Nanobody mutations at the surface of a C-type lysozyme inhibitor domain

The target is a C-type lysozyme inhibitor domain-containing protein from Alteromonadales, and the sequence here may be one domain of it.

Target sequence: MKVYLALIAILLSLTACSDLKTSTAYQCDDESVKLNIINNSEAELIFNNKVHVLNHEKSASGNKYISEEVLFWGKGKEAMLIIAGKKRQCTKV

The binder is a nanobody (VHH) of 115 residues, starting from: QLQLVESGGGLVQAGGSMRLSCAASRNIGYFTVGWHRQAPGKQRELVAKIFIDFTRYADSVKGRFTISRDNTKNTVYLQMNSLKVEDTAVYYCAARSESSKFAYWGQGTQVTVSS

The two are predicted to dock like this:
Amino acid sequence: MKVYLALIAILLSLTACSDLKTSTAYQCDDESVKLNIINNSEAELIFNNKVHVLNHEKSASGNKYISEEVLFWGKGKEAMLIIAGKKRQCTKV
Amino acid sequence: QLQLVESGGGLVQAGGSMRLSCAASRNIGYFTVGWHRQAPGKQRELVAKIFIDFTRYADSVKGRFTISRDNTKNTVYLQMNSLKVEDTAVYYCAARSESSKFAYWGQGTQVTVSS
Repeated sequence: MKVYLALIAILLSLTACSDLKTSTAYQCDDESVKLNIINNSEAELIFNNKVHVLNHEKSASGNKYISEEVLFWGKGKEAMLIIAGKKRQCTKV
Repeated sequence: QLQLVESGGGLVQAGGSMRLSCAASRNIGYFTVGWHRQAPGKQRELVAKIFIDFTRYADSVKGRFTISRDNTKNTVYLQMNSLKVEDTAVYYCAARSESSKFAYWGQGTQVTVSS
């Protein structure tokens, strides 16, 4: 009984870990930025101590994430961040 | 450090059309820009907003109003069709700051829809 409960708990932990996604740090001009990819359609951008939920949008080049106020568009080690009237050039840390 | 100036308001008959313009002092295309309106005795409400290729409309104006942007002129437009007396208000152009609040405001332009 206890052995089966331990195995079930391990299996549940492994399935919970299958939802883990990429977390990448960037330097955007003089700002530190983090992009957490949640799933195939969603990401979280952490910028200026705020979390912005972004949607993945199909693009011909790179990976485009956008919301009502933030565009984050990455390709390779480079990315572009547009928010509040400013375009920032970003590089993976 | 963003200045916004609205123009294009005036008097129009119900069922008519009007286009408002919001001229910006710099790079309007990098801002989330919203058209807001305030009728006498009512609270100010968001009518439409635009950021990059993202647009959203208040339910009361969907299908009648269109927000658009011309980056070569640093200008955001509000095309208003099938106007109703209830659309009478002062219309404001506003842009969001990094705090995600509309922090840069124009002085407003009056739209009056007569029956």

The site combines strand and loop residues of the target. I66, V70, L71 and I82 offer a hydrophobic strand surface, bordered by an acidic loop (S67, E68, E69) and a loop of small residues (A84, G85). E57, K64, K86 and K87 add further charges. Numbering runs sequentially along each chain and follows no antibody scheme. All structures and outcomes here are computed, with each verdict resting on a predicted interface and none on an experiment.

In the starting design, the binder's Y30 and F31 in CDR1 lie around target G85, and its F51 and I52 in CDR2 cover the hydrophobic surface. Binder K49, R56 and R96 form salt bridges with the acidic loop. Each step is compared with the baseline, meaning the best design so far.

The first step, F31->S in CDR1, scores below the baseline. The phenylalanine rests against target A84 and G85, whereas serine finds no lasting partner. The binder also loses hydrogen bonds from Y30 to the target's G85 backbone and from T32 to its E68 backbone, along with I52's contact with target I66. Binder F54 gains contact with target I66 and S67, apparently too little to compensate.

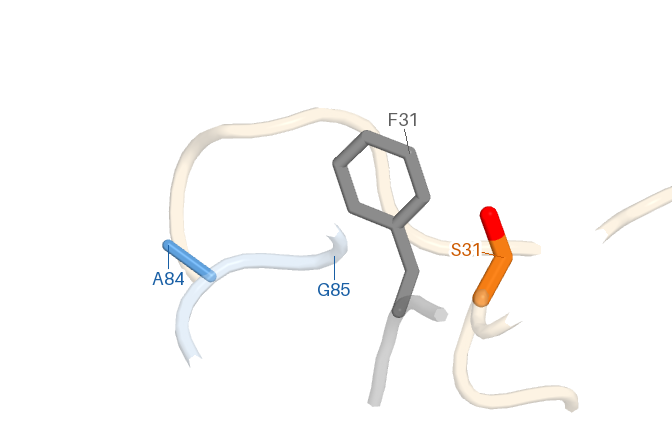
F31->S beside target A84 and G85, with the old side chain in gray, the new one in orange and target residues in blue. The close-ups each come from a single predicted structure, whose polar contacts are dashed; the text goes by what most predictions agree on, which may be fewer bonds.

Y30->F + R56->E is strongly disfavored by the calculation. In the baseline, Y30 lies against target I82, G85, K86 and K87, and R56 in CDR2 pairs with target E68. The variant cannot be placed reliably, so its contacts are unknown. Repulsion between the new glutamate and target E68 is a plausible cause, but its effect cannot be separated from the loss of the tyrosine hydroxyl.

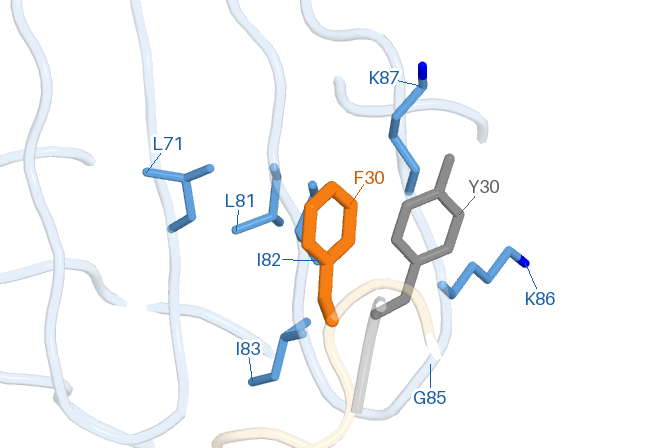
Y30->F, with the variant laid onto the earlier design's pose, near target L71, L81, I82, I83, G85, K86 and K87.

With F31->M, the design scores about level with the baseline, and F31 stays. Methionine only grazes target G85 and gives up A84. The binder loses Y30's hydrogen bond to target G85, I52's contact with target I82 and R96's salt bridge to target E68, while F54 reaches target S67. The hydrogen bond from binder T32 survives this time, which may be why methionine fares better than serine.

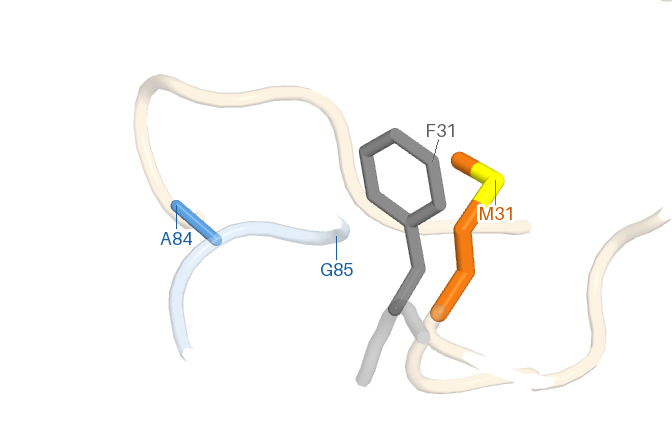
F31->M next to target A84 and G85.

R26->T in CDR1 makes no appreciable difference and is not kept. The arginine just brushes target G85, and threonine has no consistent contact, as might be expected of a position on the fringe of the interface.

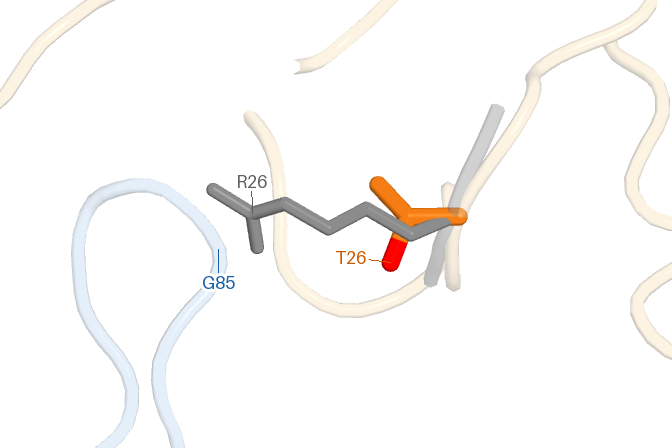
R26->T shown with target G85.

F54->V in CDR2 is favored by the calculation and enters the baseline. Phenylalanine leans on target E68, while valine touches both E68 and I66. Binder R56 now also lies against target E68, although R96 loses its salt bridge to that residue. A compact, branched side chain seems to fit well where the hydrophobic surface meets the acidic loop.

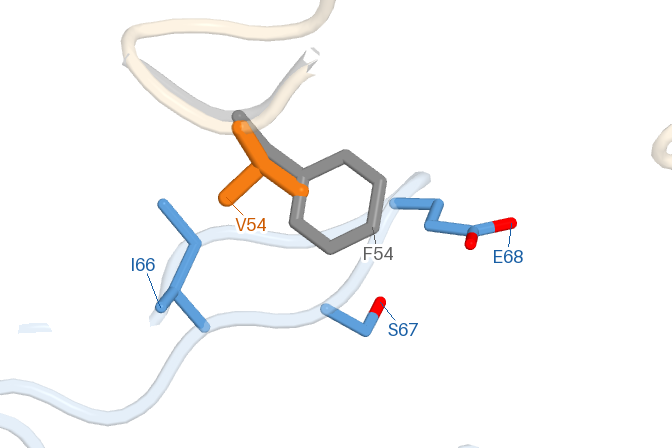
F54->V with target I66, S67 and E68.

The pair Y30->D + F51->H scores far below the new baseline. F51 normally spans target I66, E68, E69, V70, L71 and I82, and Y30 covers target I82, G85 and K87. The prediction settles on no dependable arrangement for the variant. Making both positions more polar probably undermines the hydrophobic contact, though the share due to each mutation is unknown.

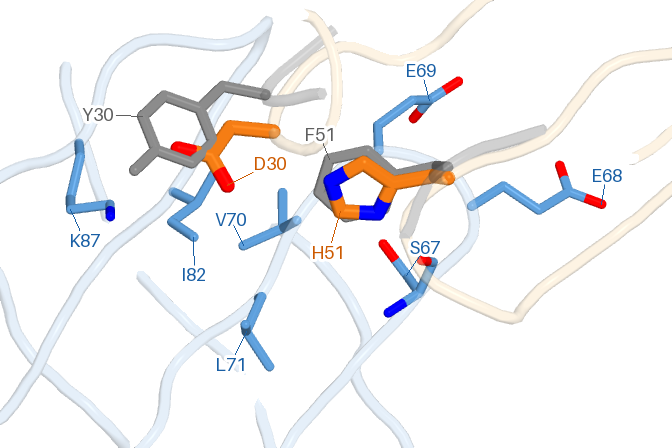
Y30->D + F51->H among target S67, E68, E69, V70, L71, I82 and K87.

Y30->W + R96->G is neither favored nor disfavored, so the baseline stands. Tryptophan keeps the contacts with target I82, G85 and K87 but lacks the backbone hydrogen bond to G85. In CDR3, glycine gives up arginine's packing and salt bridge with target E69, and binder S100 loses its hydrogen bond to the same glutamate. Both mutations may be tolerated, or a gain from one may hide a loss from the other.

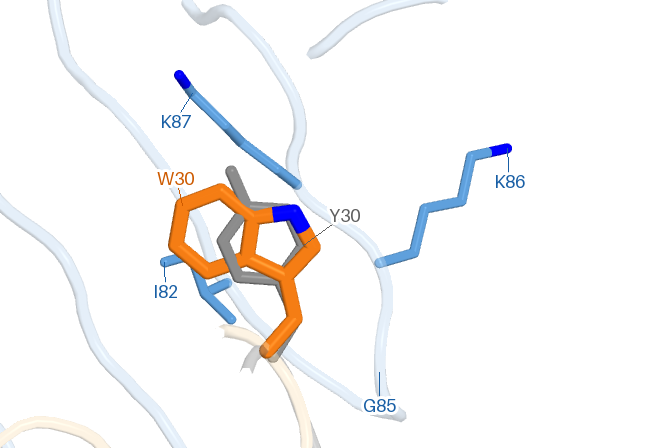
Y30->W alongside target I82, G85, K86 and K87.

The calculation disfavors E98->Y in CDR3. Glutamate touches target A84 and forms a salt bridge with target R88. Tyrosine keeps A84 and extends to target F47 and N48, hydrogen bonding to the latter. The added contacts apparently fail to repay the lost charge pair, so a wider footprint need not be a better one.

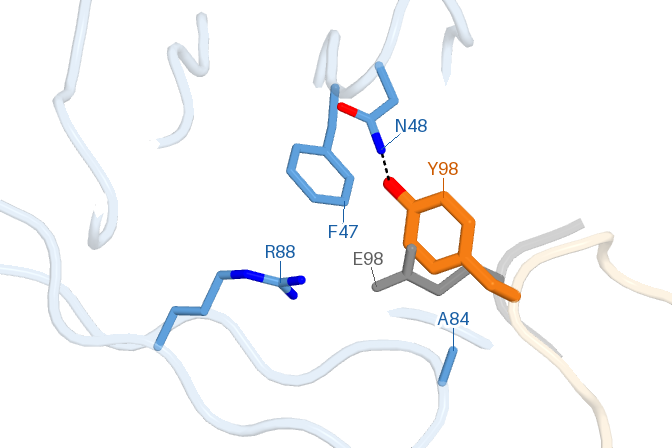
E98->Y with target F47, N48, A84 and R88.

F51->R, made alone, scores far below the baseline. The phenylalanine ring sits at the center of the site, against target I66, V70, L71, I82 and the loop glutamates, and with arginine there the binder has no trustworthy placement. A positive charge might seem suited to target E68 and E69, but the result suggests that covering the nonpolar surface matters more at this position.

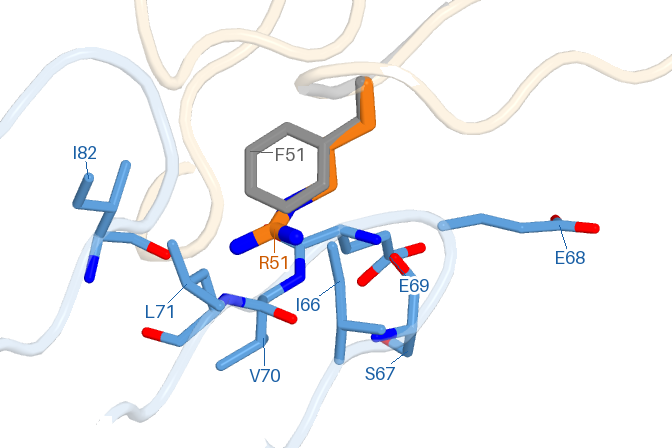
F51->R, with the variant superimposed on the earlier design's pose, amid target I66, S67, E68, E69, V70, L71 and I82.

V54->A + R56->L is heavily disfavored. Alanine makes only glancing contact with target I66 and S67, where valine sits against I66 and E68. Leucine still touches target E68 but cannot form arginine's salt bridge. CDR2 thus loses hydrophobic packing and a charge pair together, and either or both could account for the drop.

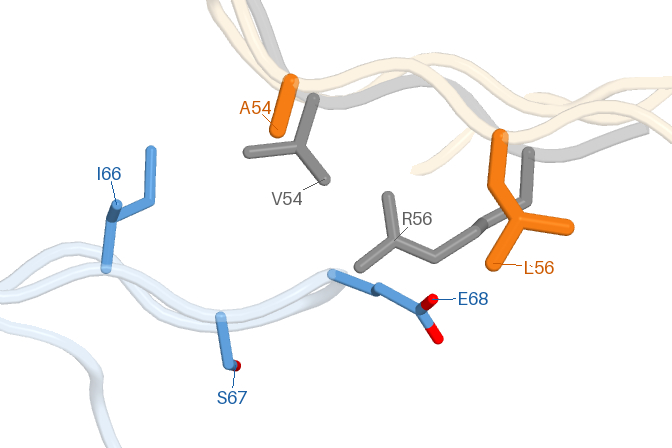
V54->A + R56->L beside target I66, S67 and E68.

The next step, V54->N, scores below the baseline. Asparagine forms a hydrogen bond to the backbone of target S67 in place of valine's packing against I66 and E68. An amide must shed water to make such a bond, which may make it a poor trade for nonpolar contact.

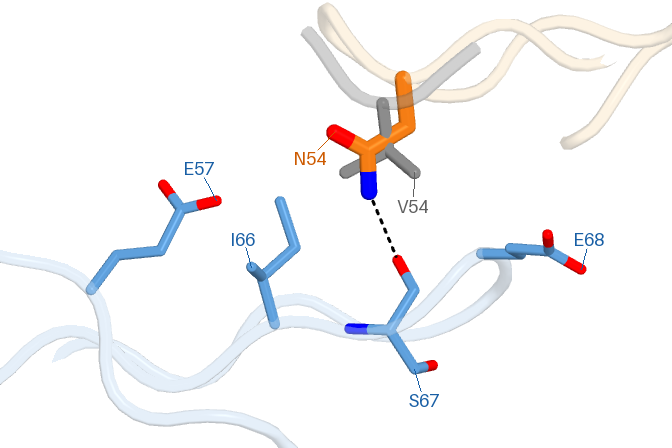
V54->N near target E57, I66, S67 and E68.

V54->Y is also disfavored by the calculation. Tyrosine contacts target S67 and E68 but, like the starting phenylalanine, misses I66. Binder R96 regains its salt bridge to target E68 and E98 gains a backbone hydrogen bond with target K50, while R56 stops packing against E68. This largely reverses the changes seen with valine and supports the idea that a large ring fits less well here.

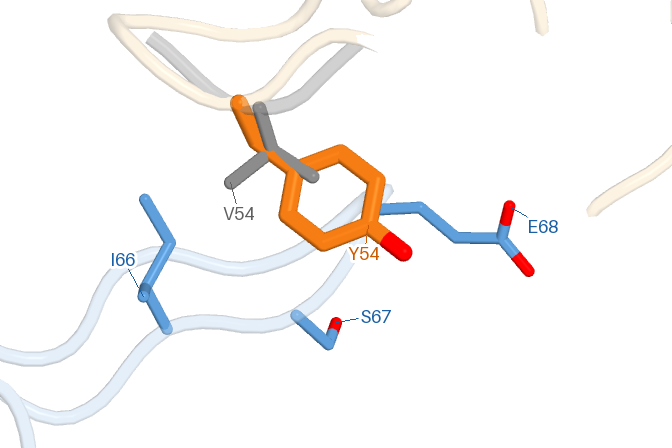
V54->Y shown with target I66, S67 and E68.

Back in CDR1, F31->R scores below the baseline. Arginine skims target G85 without replacing the ring's contact with A84 and G85, and binder E98 also comes away from A84. As with serine, the hydrogen bonds from binder Y30 and T32 to the target backbone both disappear. Position 31 may therefore matter partly through how it seats its neighbors.

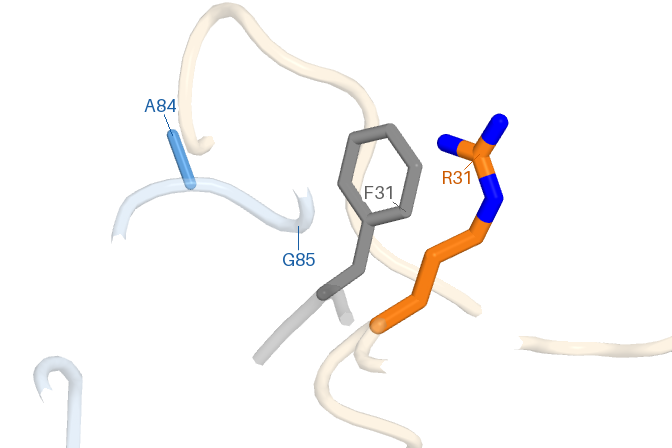
F31->R beside target A84 and G85.

Y30->R is disfavored. Arginine preserves tyrosine's contacts with target I82, G85 and K87, including the backbone hydrogen bond to G85. It also brings a positive charge close to target K87, and that repulsion, the missing aromatic ring or both may explain the result.

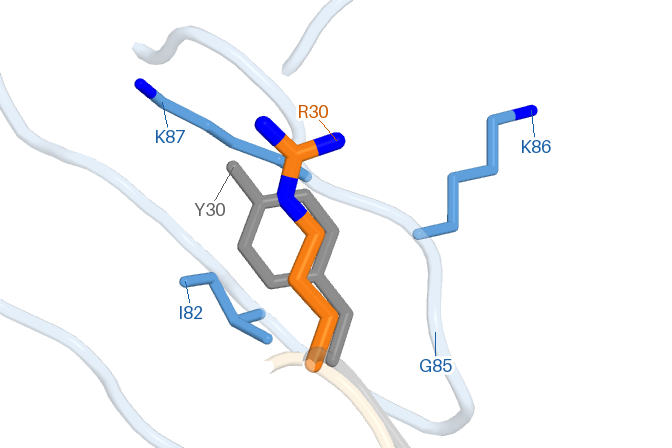
Y30->R with target I82, G85, K86 and K87.

At the same position, Y30->Q scores below the baseline. Glutamine retains target I82 and G85 and the backbone hydrogen bond but loses K87, while binder V54 adds contact with target S67. Since an uncharged replacement also falls short, the position seems to benefit from a broad ring that can lie against isoleucine and the hydrocarbon part of lysine.

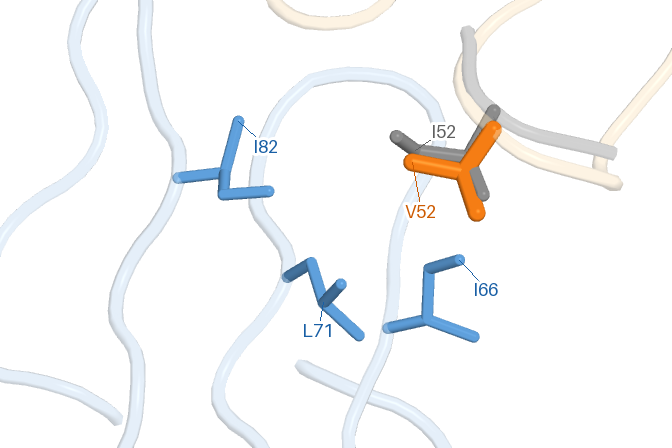
Y30->Q next to target I82, G85, K86 and K87.

I52->V in CDR2 comes out roughly even with the baseline and is not carried forward. Isoleucine touches target I66 in this baseline, and valine touches both I66 and L71. Either branched hydrophobic side chain appears adequate for this part of the strand surface.

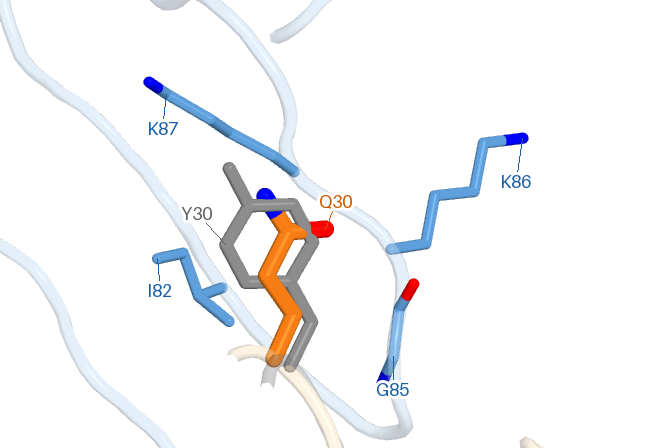
I52->V with target I66, L71 and I82.

R96->H in CDR3 scores above the baseline and is kept alongside V54. Arginine lies against target E69 and forms a salt bridge with it, while histidine keeps the packing and makes a hydrogen bond. The shorter, less flexible side chain may be easier to hold in place, although the contacts alone do not explain the gain.

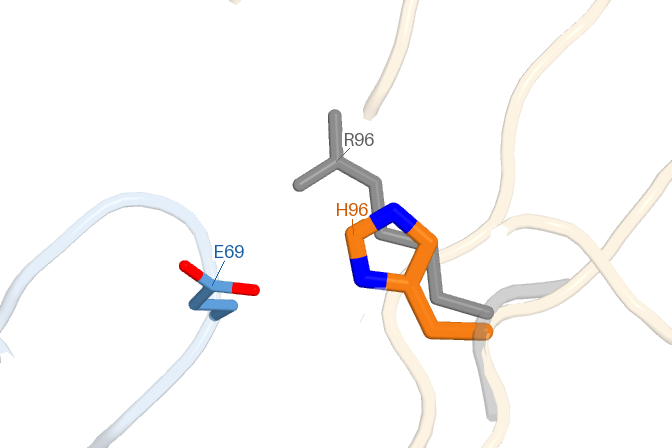
R96->H beside target E69.

The calculation favors F31->Q + T32->P, and both CDR1 mutations join the baseline. Glutamine has only a faint contact with target G85, where phenylalanine covers A84 and G85. Proline exchanges threonine's hydrogen bond to the target's E68 backbone for packing against E69. Binder I52 gains target L71, while E98 loses target A84 and R88, and S99 loses a backbone hydrogen bond with target K50. Proline may stiffen CDR1 in a useful shape, but neither mutation is tested alone, and the lost contacts leave the reason uncertain.

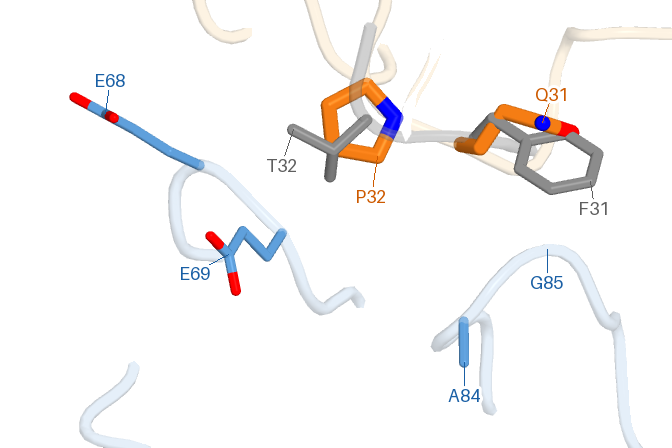
F31->Q + T32->P with target E68, E69, A84 and G85.

The best design overall carries F31->Q + T32->P + F54->V + R96->H. It scores far above the starting design, and its interface is predicted with confidence.

Final sequence: QLQLVESGGGLVQAGGSMRLSCAASRNIGYQPVGWHRQAPGKQRELVAKIFIDVTRYADSVKGRFTISRDNTKNTVYLQMNSLKVEDTAVYYCAAHSESSKFAYWGQGTQVTVSS

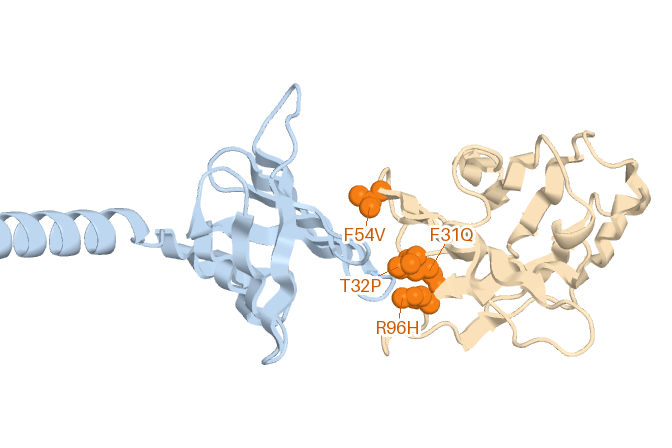
The whole final complex, with the target in pale blue, the binder in pale orange and side chains that differ from the start as orange spheres.

Against this target, the predictions favor a hydrophobic center in CDR2. Binder F51 covers target I66, V70, L71 and I82, supported by isoleucine or valine at position 52. At binder position 54, valine reaches target I66 and is preferred to phenylalanine, tyrosine or asparagine. In CDR1, they favor an aromatic residue at position 30 against target I82, G85 and K87, with tyrosine the best supported. Position 31 can do without a ring, since methionine is tolerated and glutamine is favored in combination with P32.

Around that center, the favored design pairs binder K49 and R56 with target E68, and binder D53 with target K64, although D53 also lies near the like charge of target E57. K49 and D53 are untested, and the case for R56 rests on double mutations. Target E69 is met by binder P32 and H96 and does not appear to need a salt bridge.

The predictions argue most clearly against arginine at binder position 51. They also disfavor arginine or glutamine at 30, serine or arginine at 31, and tyrosine at 98. Combinations that remove the positive charge at 56, or make both 30 and 51 more polar, score far below their baselines and are best avoided.